Substitutions in a minibinder against a Paenibacillus DUF1934 protein

A tyrosine in a loop marks one side of the binding site on the target, a DUF1934 domain-containing protein from Paenibacillus. The site is mostly strands, mixing aromatic and aliphatic side chains with polar ones. Every effect described here comes from comparing predicted interfaces, so structures and outcomes alike are computed rather than measured.

Target sequence: MSKKHPVRVRLVSHQDQGQTVQEYSGERIDKGSSIYIRYEESGEGLPQGTDKDKTITTVKIEREIIKIIRHGTVQSEQSFQLGRRLPGFYRSPYVNTQLSQETTHMHMDMQEVEGIVEWSYELFAYDESTGQFKISLTIQEEQENESE

Starting binder, 75 residues: SLLDEIKRAIEAVKAGEDREKIYEKAKEIYNKVFGIGVFNKEATDEEILKKLGFLFDLVKRIKKENEEEERRRRQ

The predicted pose of the binder on its target:
């Protein structure tokens, strides 16, 4: 028995003193012990030309694991679990890359509709470190005033 | 091409071009390679050049490995 809730998603990504903030309208879907957050990424910075340039992102949140699946113009899967280096991949029109992420911090506070998950990781392309990142994902209930 | 974009960004840093443009280009390149467009806003020119050089070599490696995999699949 799944429930769908419209939510506002705020994604803050950090590397050193660099920061990017992205906000999306999406859905929260609870299925058993798993929480799924789904939203469409903007086409900002992607090749222009056709109406088919979109990517759907699904964030699967479980007790101690976060998995991010991107499908569309970008195809990727990355998993994060504290103290583990897990395999993944990233594929776009520009590259097709084997990735892995070693997660060094993870905090989750997921309520019935809203919540926050935060984690830090080191990103590897093949066996080479590419940098360390911190992610904060905030989910807030979105009001039903779309028709206005 | 992506390699050309990285090469031009390197030349822009060496030429002392506008700092804000270099930063935004580095973010864009990082996003194209890894799918995450974050770059240190306070990085020095030396740090930017090191990362761009690293990205250039990495993209070259990725392209070679992708081409070799495709060739093997056709055999």

The binder initially presents the end of helix 2, the following loop and helix 3. Each candidate carries several substitutions, always in the binder, and is compared with the template, the best design so far.

Candidate 1 changes Tyr30 to Glu, Ile36 to Val, Val38 to Ser and Asn66 to Glu. Computed binding goes down. Glu30 and Ser38 hydrogen-bond to target Gln15, but the loop gives up Val38's broader packing, and helix 3 loses Asn66's bond to the backbone of target Asn96. The new polar contacts apparently do not compensate.

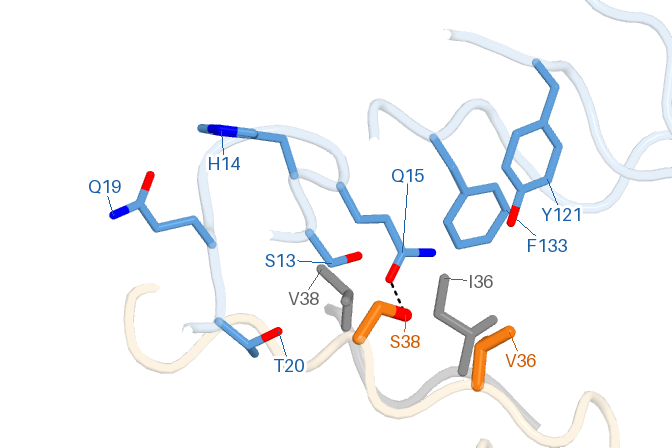
Val38 to Ser and Ile36 to Val with target Gln15 and Phe133, showing old side chains in gray, new ones in orange and target residues in blue. Only one of the repeated predictions is pictured each time, with dashes for its possible hydrogen bonds; some don't hold up in repeat predictions, and the text doesn't count them.

Candidate 2 combines Lys32 to Arg, Glu42 to His, Phe54 to Tyr and Ile62 to Val. The predicted effect is strongly negative. No reliable pose emerges, leaving the cause unresolved. In the template, Lys32 rests against target Tyr94, while Phe54 and Ile62 provide packing from helix 3.

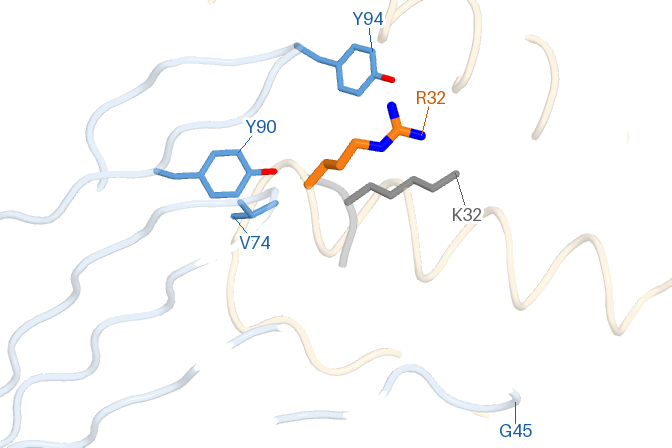
Lys32 to Arg with target Gly45, Tyr90 and Tyr94.

Candidate 3 carries Tyr30 to Pro, Ile36 to Gln, Val38 to Thr and Arg61 to Lys. Computed binding goes up, and this becomes the template. Positions 30 and 38 lose steady contact, but Gln36 trades packing on target Phe133 for a hydrogen bond to Thr130, replacing Tyr30 as that residue's partner. Lys61 and Leu58 now meet target Glu128, and Leu2 reaches target Tyr94. The gain may reflect this overall reseating.

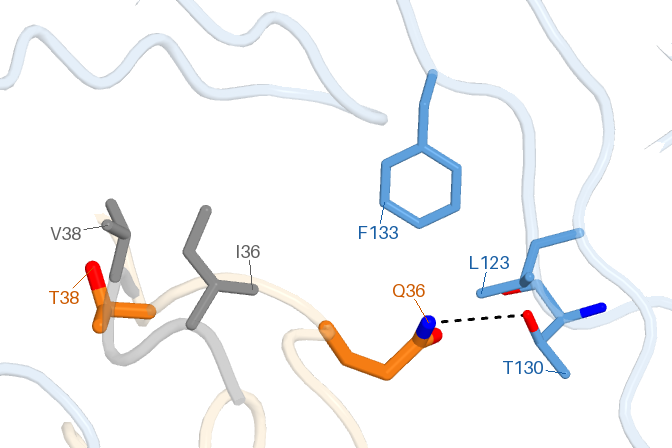
Val38 to Thr and Ile36 to Gln with target Leu123, Thr130 and Phe133, the old binder overlaid on the new pose.

Candidate 4 introduces Leu2 to Asp, Lys32 to Arg, Phe34 to Tyr and Phe54 to Val. Computed binding drops sharply, and the pose is uncertain. The template's Phe34, on helix 2, occupies a largely hydrophobic pocket formed by target Tyr90, Val95, Thr97, Leu99, Leu123, Ala125 and Thr130. An added hydroxyl may fit poorly there, though both side chains touching target Tyr94 also change.

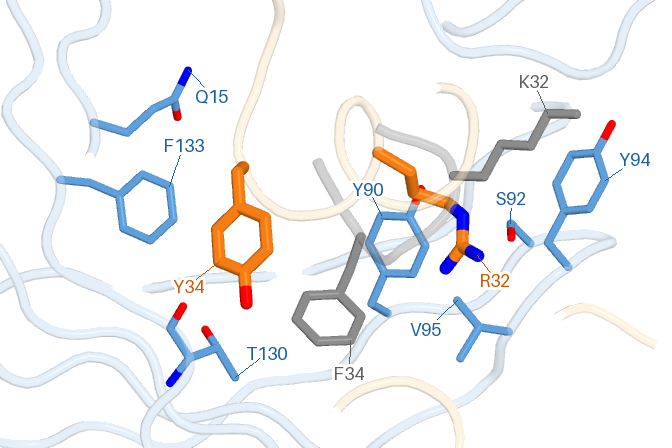
Phe34 to Tyr and Lys32 to Arg with target Tyr90, Tyr94 and Val95, overlaid on the template's pose.

In candidate 5, Lys25 to Glu, Gln36 to Val, Lys41 to Glu and Lys61 to Arg have a large negative predicted effect. Arg61 gains a salt bridge to target Glu128, but Leu58 leaves that residue, and Val36 packs on target Phe133 without Gln36's hydrogen bond. The two charge reversals lack steady contacts, so their contribution is unclear.

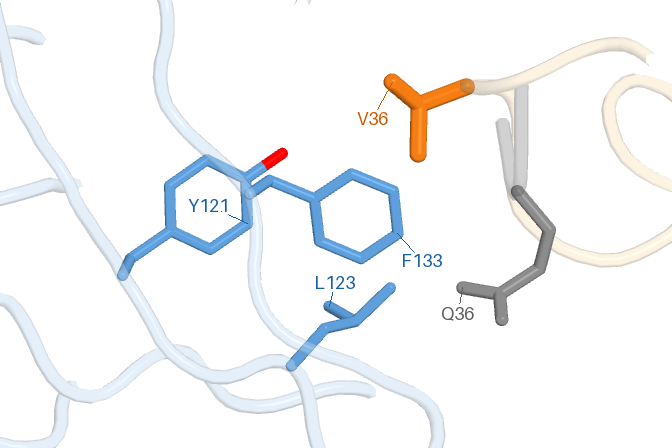
Gln36 to Val with target Tyr121, Leu123 and Phe133, the old binder overlaid on the new pose.

Candidate 6 changes Glu28 to Phe, Asn31 to Ala, Phe34 to Asp and Asn66 to Ser. Computed binding goes far down. The pose shifts, Asp34 keeps only target Leu123 and Thr130, and Ser66 loses Asn66's bonds to target Asn96 and Tyr126. A carboxylate probably suits the nonpolar pocket badly, and Phe28's new packing on target Glu44 and Gly45 is not enough.

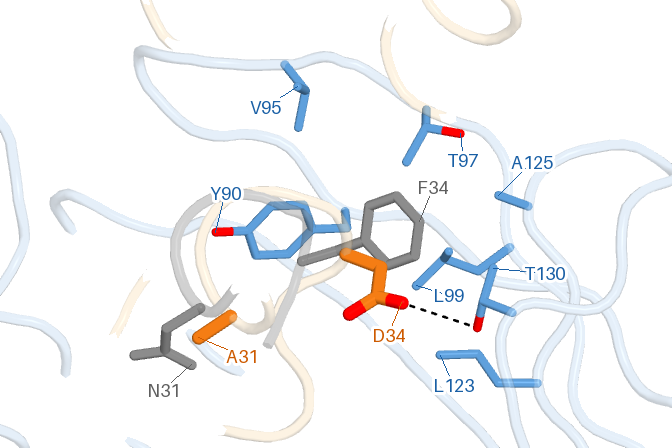
Phe34 to Asp and Asn31 to Ala with target Tyr90, Leu123 and Thr130.

Candidate 7 combines Leu2 to Ala, Glu5 to Asp, Phe34 to Leu and Asn66 to Gly. The predicted effect is heavily negative. Helix 1 still touches target Tyr94, but Leu34 only grazes the pocket, suggesting that hydrophobicity without the ring's reach is insufficient. Gly66 also forfeits both of Asn66's hydrogen bonds.

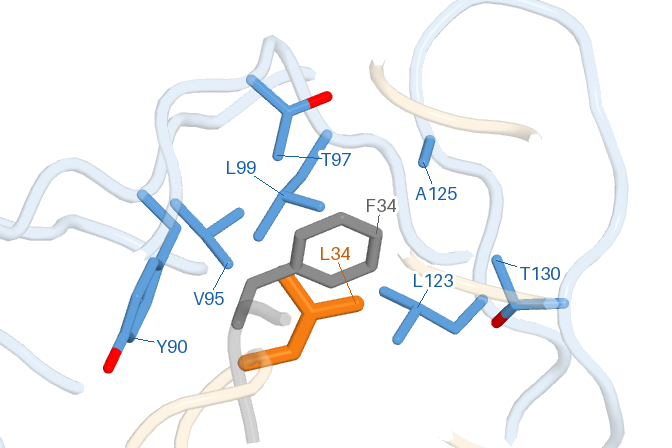
Phe34 to Leu with target Tyr90, Leu99 and Leu123.

With Glu5 to Lys, Lys32 to His, Leu58 to Ala and Glu65 to Asp, candidate 8 sends computed binding steeply down. The binder cannot be placed with confidence. Histidine may not reproduce Lys32's long, flexible contact with target Tyr94, and alanine removes most of the side chain that met target Glu128 and Thr130.

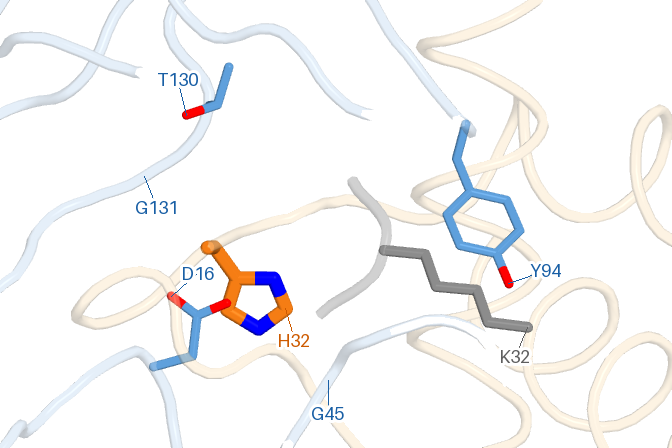
Lys32 to His with target Gly45 and Tyr94, overlaid on the template's pose.

Candidate 9 carries Phe34 to Ile, Asn40 to Tyr, Phe54 to Met and Leu58 to Tyr. Computed binding goes down substantially. Tyr40 packs on target Gln17 and Tyr58 bonds to target Thr97, yet Ile34 and Met54 make only glancing contacts and Asn66 loses its bonds. Rings added elsewhere seem not to replace those removed.

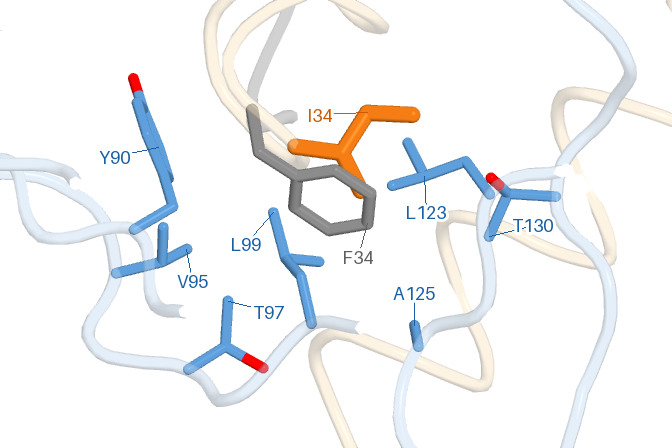
Phe34 to Ile with target Tyr90, Leu99, Leu123 and Thr130.

Candidate 10 introduces Phe34 to Trp, Gln36 to Glu, Ile62 to Ser and Glu69 to Asp. The predicted effect is very negative, and no dependable pose results. Tryptophan may be the wrong shape for the pocket, while serine is small and polar for Ile62's place against target Val95, Thr97 and Ala125.

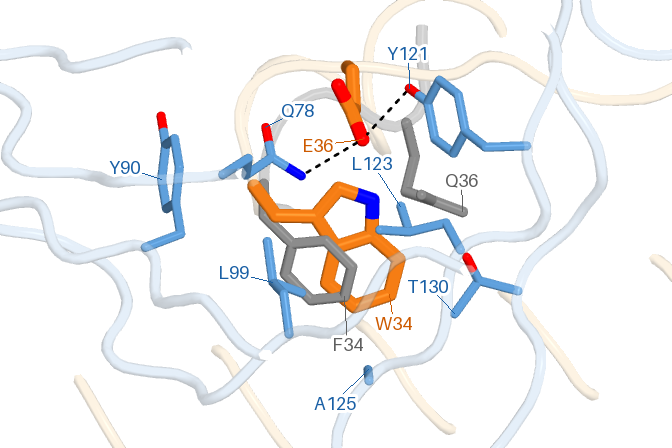
Phe34 to Trp and Gln36 to Glu with target Tyr90, Leu123 and Thr130.

Candidate 11 changes Lys32 to His, Lys51 to Arg, Lys61 to Met and Ile62 to Val. Computed binding falls a long way. The pose is again unresolved, as with every replacement of Lys32 so far, although Met61 also removes a positive charge beside target Glu128.

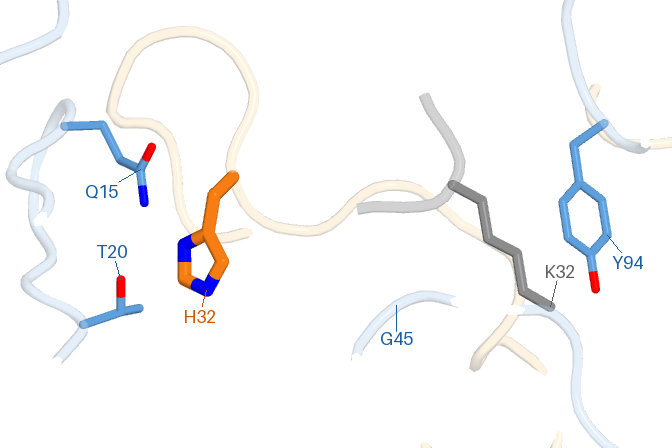
Lys32 to His with target Gly45 and Tyr94, overlaid on the template's pose.

For candidate 12, Glu28 to Arg, Asn40 to Leu, Phe54 to His and Ile62 to Asn give a strongly negative predicted effect. Without a trustworthy pose, the explanation is tentative: two nonpolar contact residues on helix 3 become polar at once.

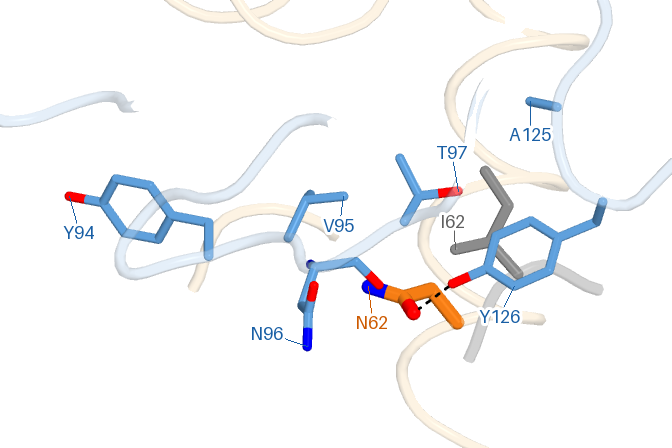
Ile62 to Asn with target Val95, Thr97 and Ala125.

Candidate 13 combines Leu2 to Phe, Phe54 to Trp, Leu58 to Phe and Glu69 to Lys. Computed binding goes down. Trp54 adds a hydrogen bond to target Glu128, and Phe58 shifts toward target Thr97, Ala125 and Tyr126, while Glu65 loses its contact with that tyrosine. The larger rings are accommodated, but may displace helix 3.

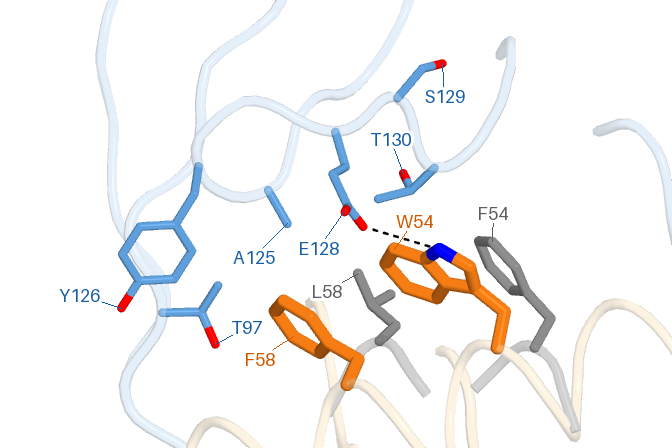
Leu58 to Phe and Phe54 to Trp with target Ala125, Tyr126 and Glu128.

Candidate 14 carries Leu2 to Ile, Lys32 to Arg, Asn66 to Gln and Glu69 to Lys. The predicted effect is large and negative, with no settled pose. Arginine preserves Lys32's charge, so shape may matter beside target Tyr94, but the longer Gln66 could equally miss Asn66's hydrogen bonds.

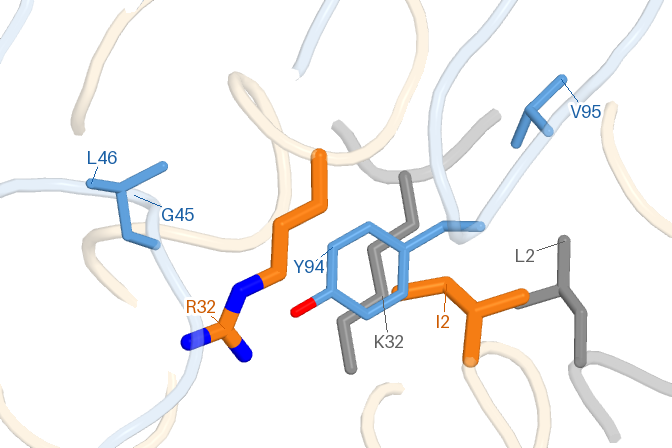
Lys32 to Arg and Leu2 to Ile with target Gly45, Tyr94 and Val95.

Candidate 15 introduces Glu5 to Ala, Lys32 to Gln, Gly35 to Ala and Phe54 to Tyr. Computed binding goes down sharply. Gln32 bonds to target Tyr94 and Tyr54 to the backbone of target Ser129 and Thr130, so the contacts do not explain the loss. Alanine may restrict the loop where glycine lets it turn.

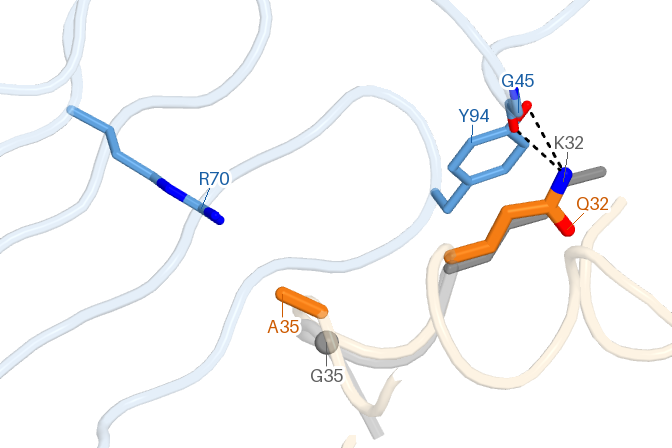
Lys32 to Gln and Gly35 to Ala with target Gly45, Arg70 and Tyr94.

In candidate 16, Lys32 to Met, Gln36 to Asp, Lys61 to Leu and Ile62 to Leu drive computed binding far down. The binder's placement is uncertain. Removing two positive charges and adding a negative one may be unfavorable near target Glu44 and Glu128.

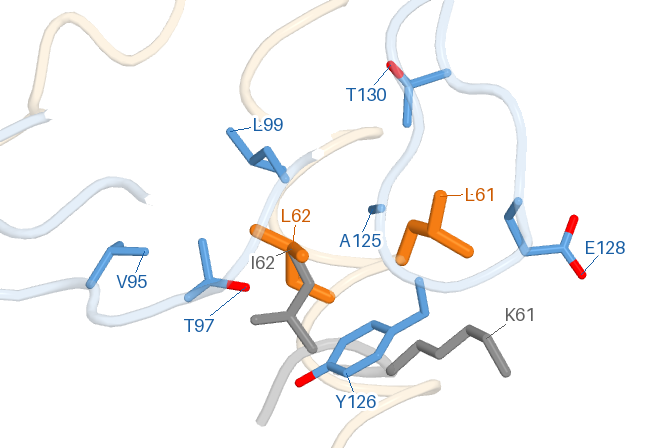
Ile62 to Leu and Lys61 to Leu with target Val95, Thr97 and Glu128.

Candidate 17 changes Phe34 to Trp, Gly35 to Tyr, Gln36 to Ser and Phe54 to Asn. The predicted effect is severely negative. Trp34 reaches only target Tyr90, Leu99 and Leu123, consistent with a poorer pocket fit. Ser36 loses the bond to target Thr130, and neither Tyr35 nor Asn54 makes lasting contact.

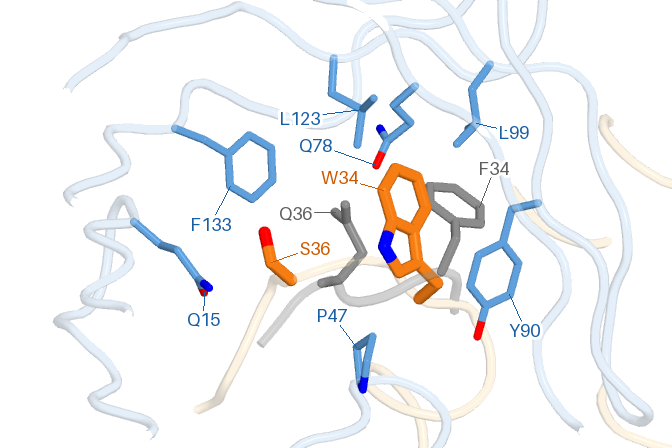
Phe34 to Trp and Gln36 to Ser with target Tyr90, Leu99, Leu123 and Phe133.

Candidate 18 combines Asn31 to Lys, Val33 to Ile, Lys61 to Arg and Glu65 to Asp. Computed binding goes up, making this the template. Lys31 and Ile33 form backbone hydrogen bonds to target Tyr90 and Thr97, suggesting that helix 2 seats more closely. Helix 3 gathers around target Tyr126, with Arg61 and Leu58 packing on it and Asp65 taking over from Asn66 as its hydrogen-bond partner. No single substitution can be credited.

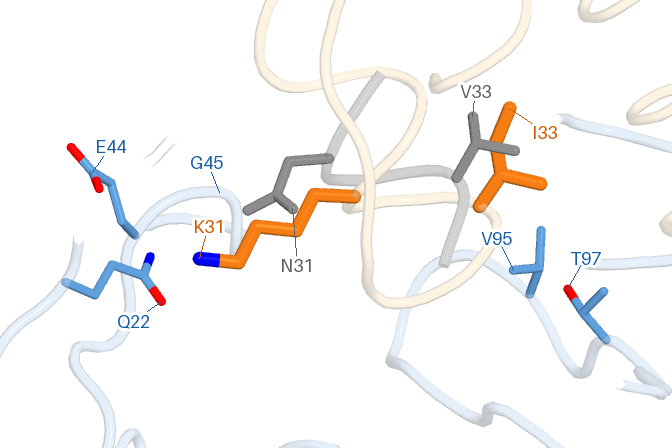
Asn31 to Lys and Val33 to Ile with target Glu44, Val95 and Thr97.

Candidate 19 carries Lys31 to Pro, Gln36 to Ser, Asn40 to Asp and Ile62 to Val. The predicted effect is negative. Val62 keeps Ile62's partners, but Pro31 loses the bond to target Tyr90 and Asp40 the bond to target Gln17. Serine appears too short to replace Gln36, which in this template bonds to target Gln78 and Tyr121 and packs on Leu123 and Phe133.

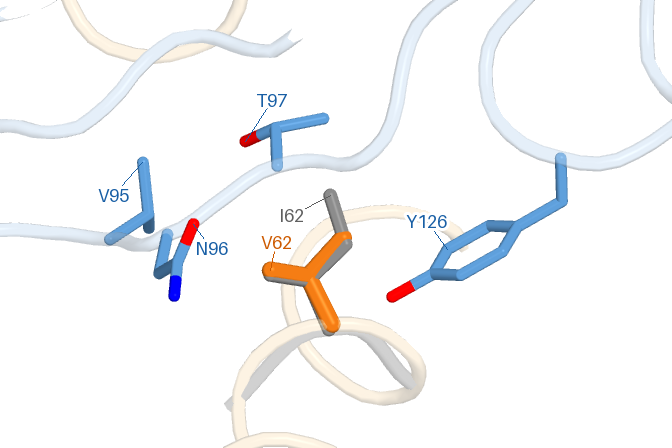
Ile62 to Val with target Val95, Thr97 and Tyr126.

The best design is candidate 18, with a confident modelled interface and much better predicted binding than the start. It carries Tyr30 to Pro, Asn31 to Lys, Val33 to Ile, Ile36 to Gln, Val38 to Thr and Glu65 to Asp, with position 61 back to Arg.

Final sequence: SLLDEIKRAIEAVKAGEDREKIYEKAKEIPKKIFGQGTFNKEATDEEILKKLGFLFDLVKRIKKDNEEEERRRRQ

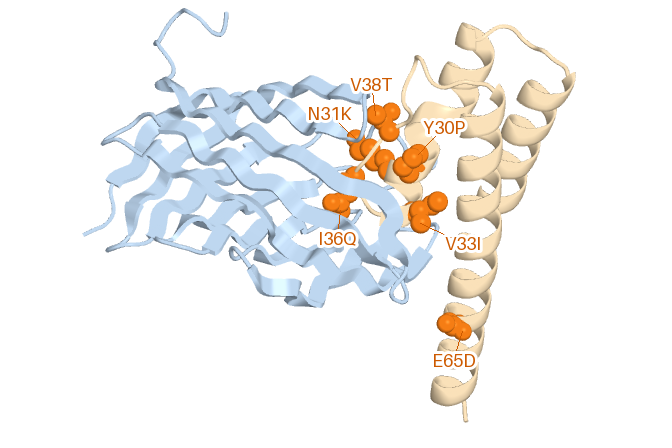
The final complex, with the target pale blue, the binder pale orange and side chains that differ from the start as orange spheres.

Because substitutions always come in groups, the preferences at individual positions are inferences. The predictions favor phenylalanine at binder position 34, against target Leu123 and Thr130, and lysine at 32, beside target Tyr94. Every candidate replacing either fares much worse. They also favor backbone hydrogen bonds from binder positions 31, 33 and 35 to target Tyr90, Thr97 and Arg70, with glycine at 35 and a long, neutral glutamine at 36.

On helix 3, the predictions favor nonpolar packing by Phe54, Leu58 and Ile62, with Arg61 and Asp65 at target Tyr126 and Asn66 bonded to the backbone of target Asn96. They argue against smaller, larger or charged residues at binder position 34, small or polar replacements for the helix 3 packing residues, and extra hydrogen bonds gained at the expense of these central contacts.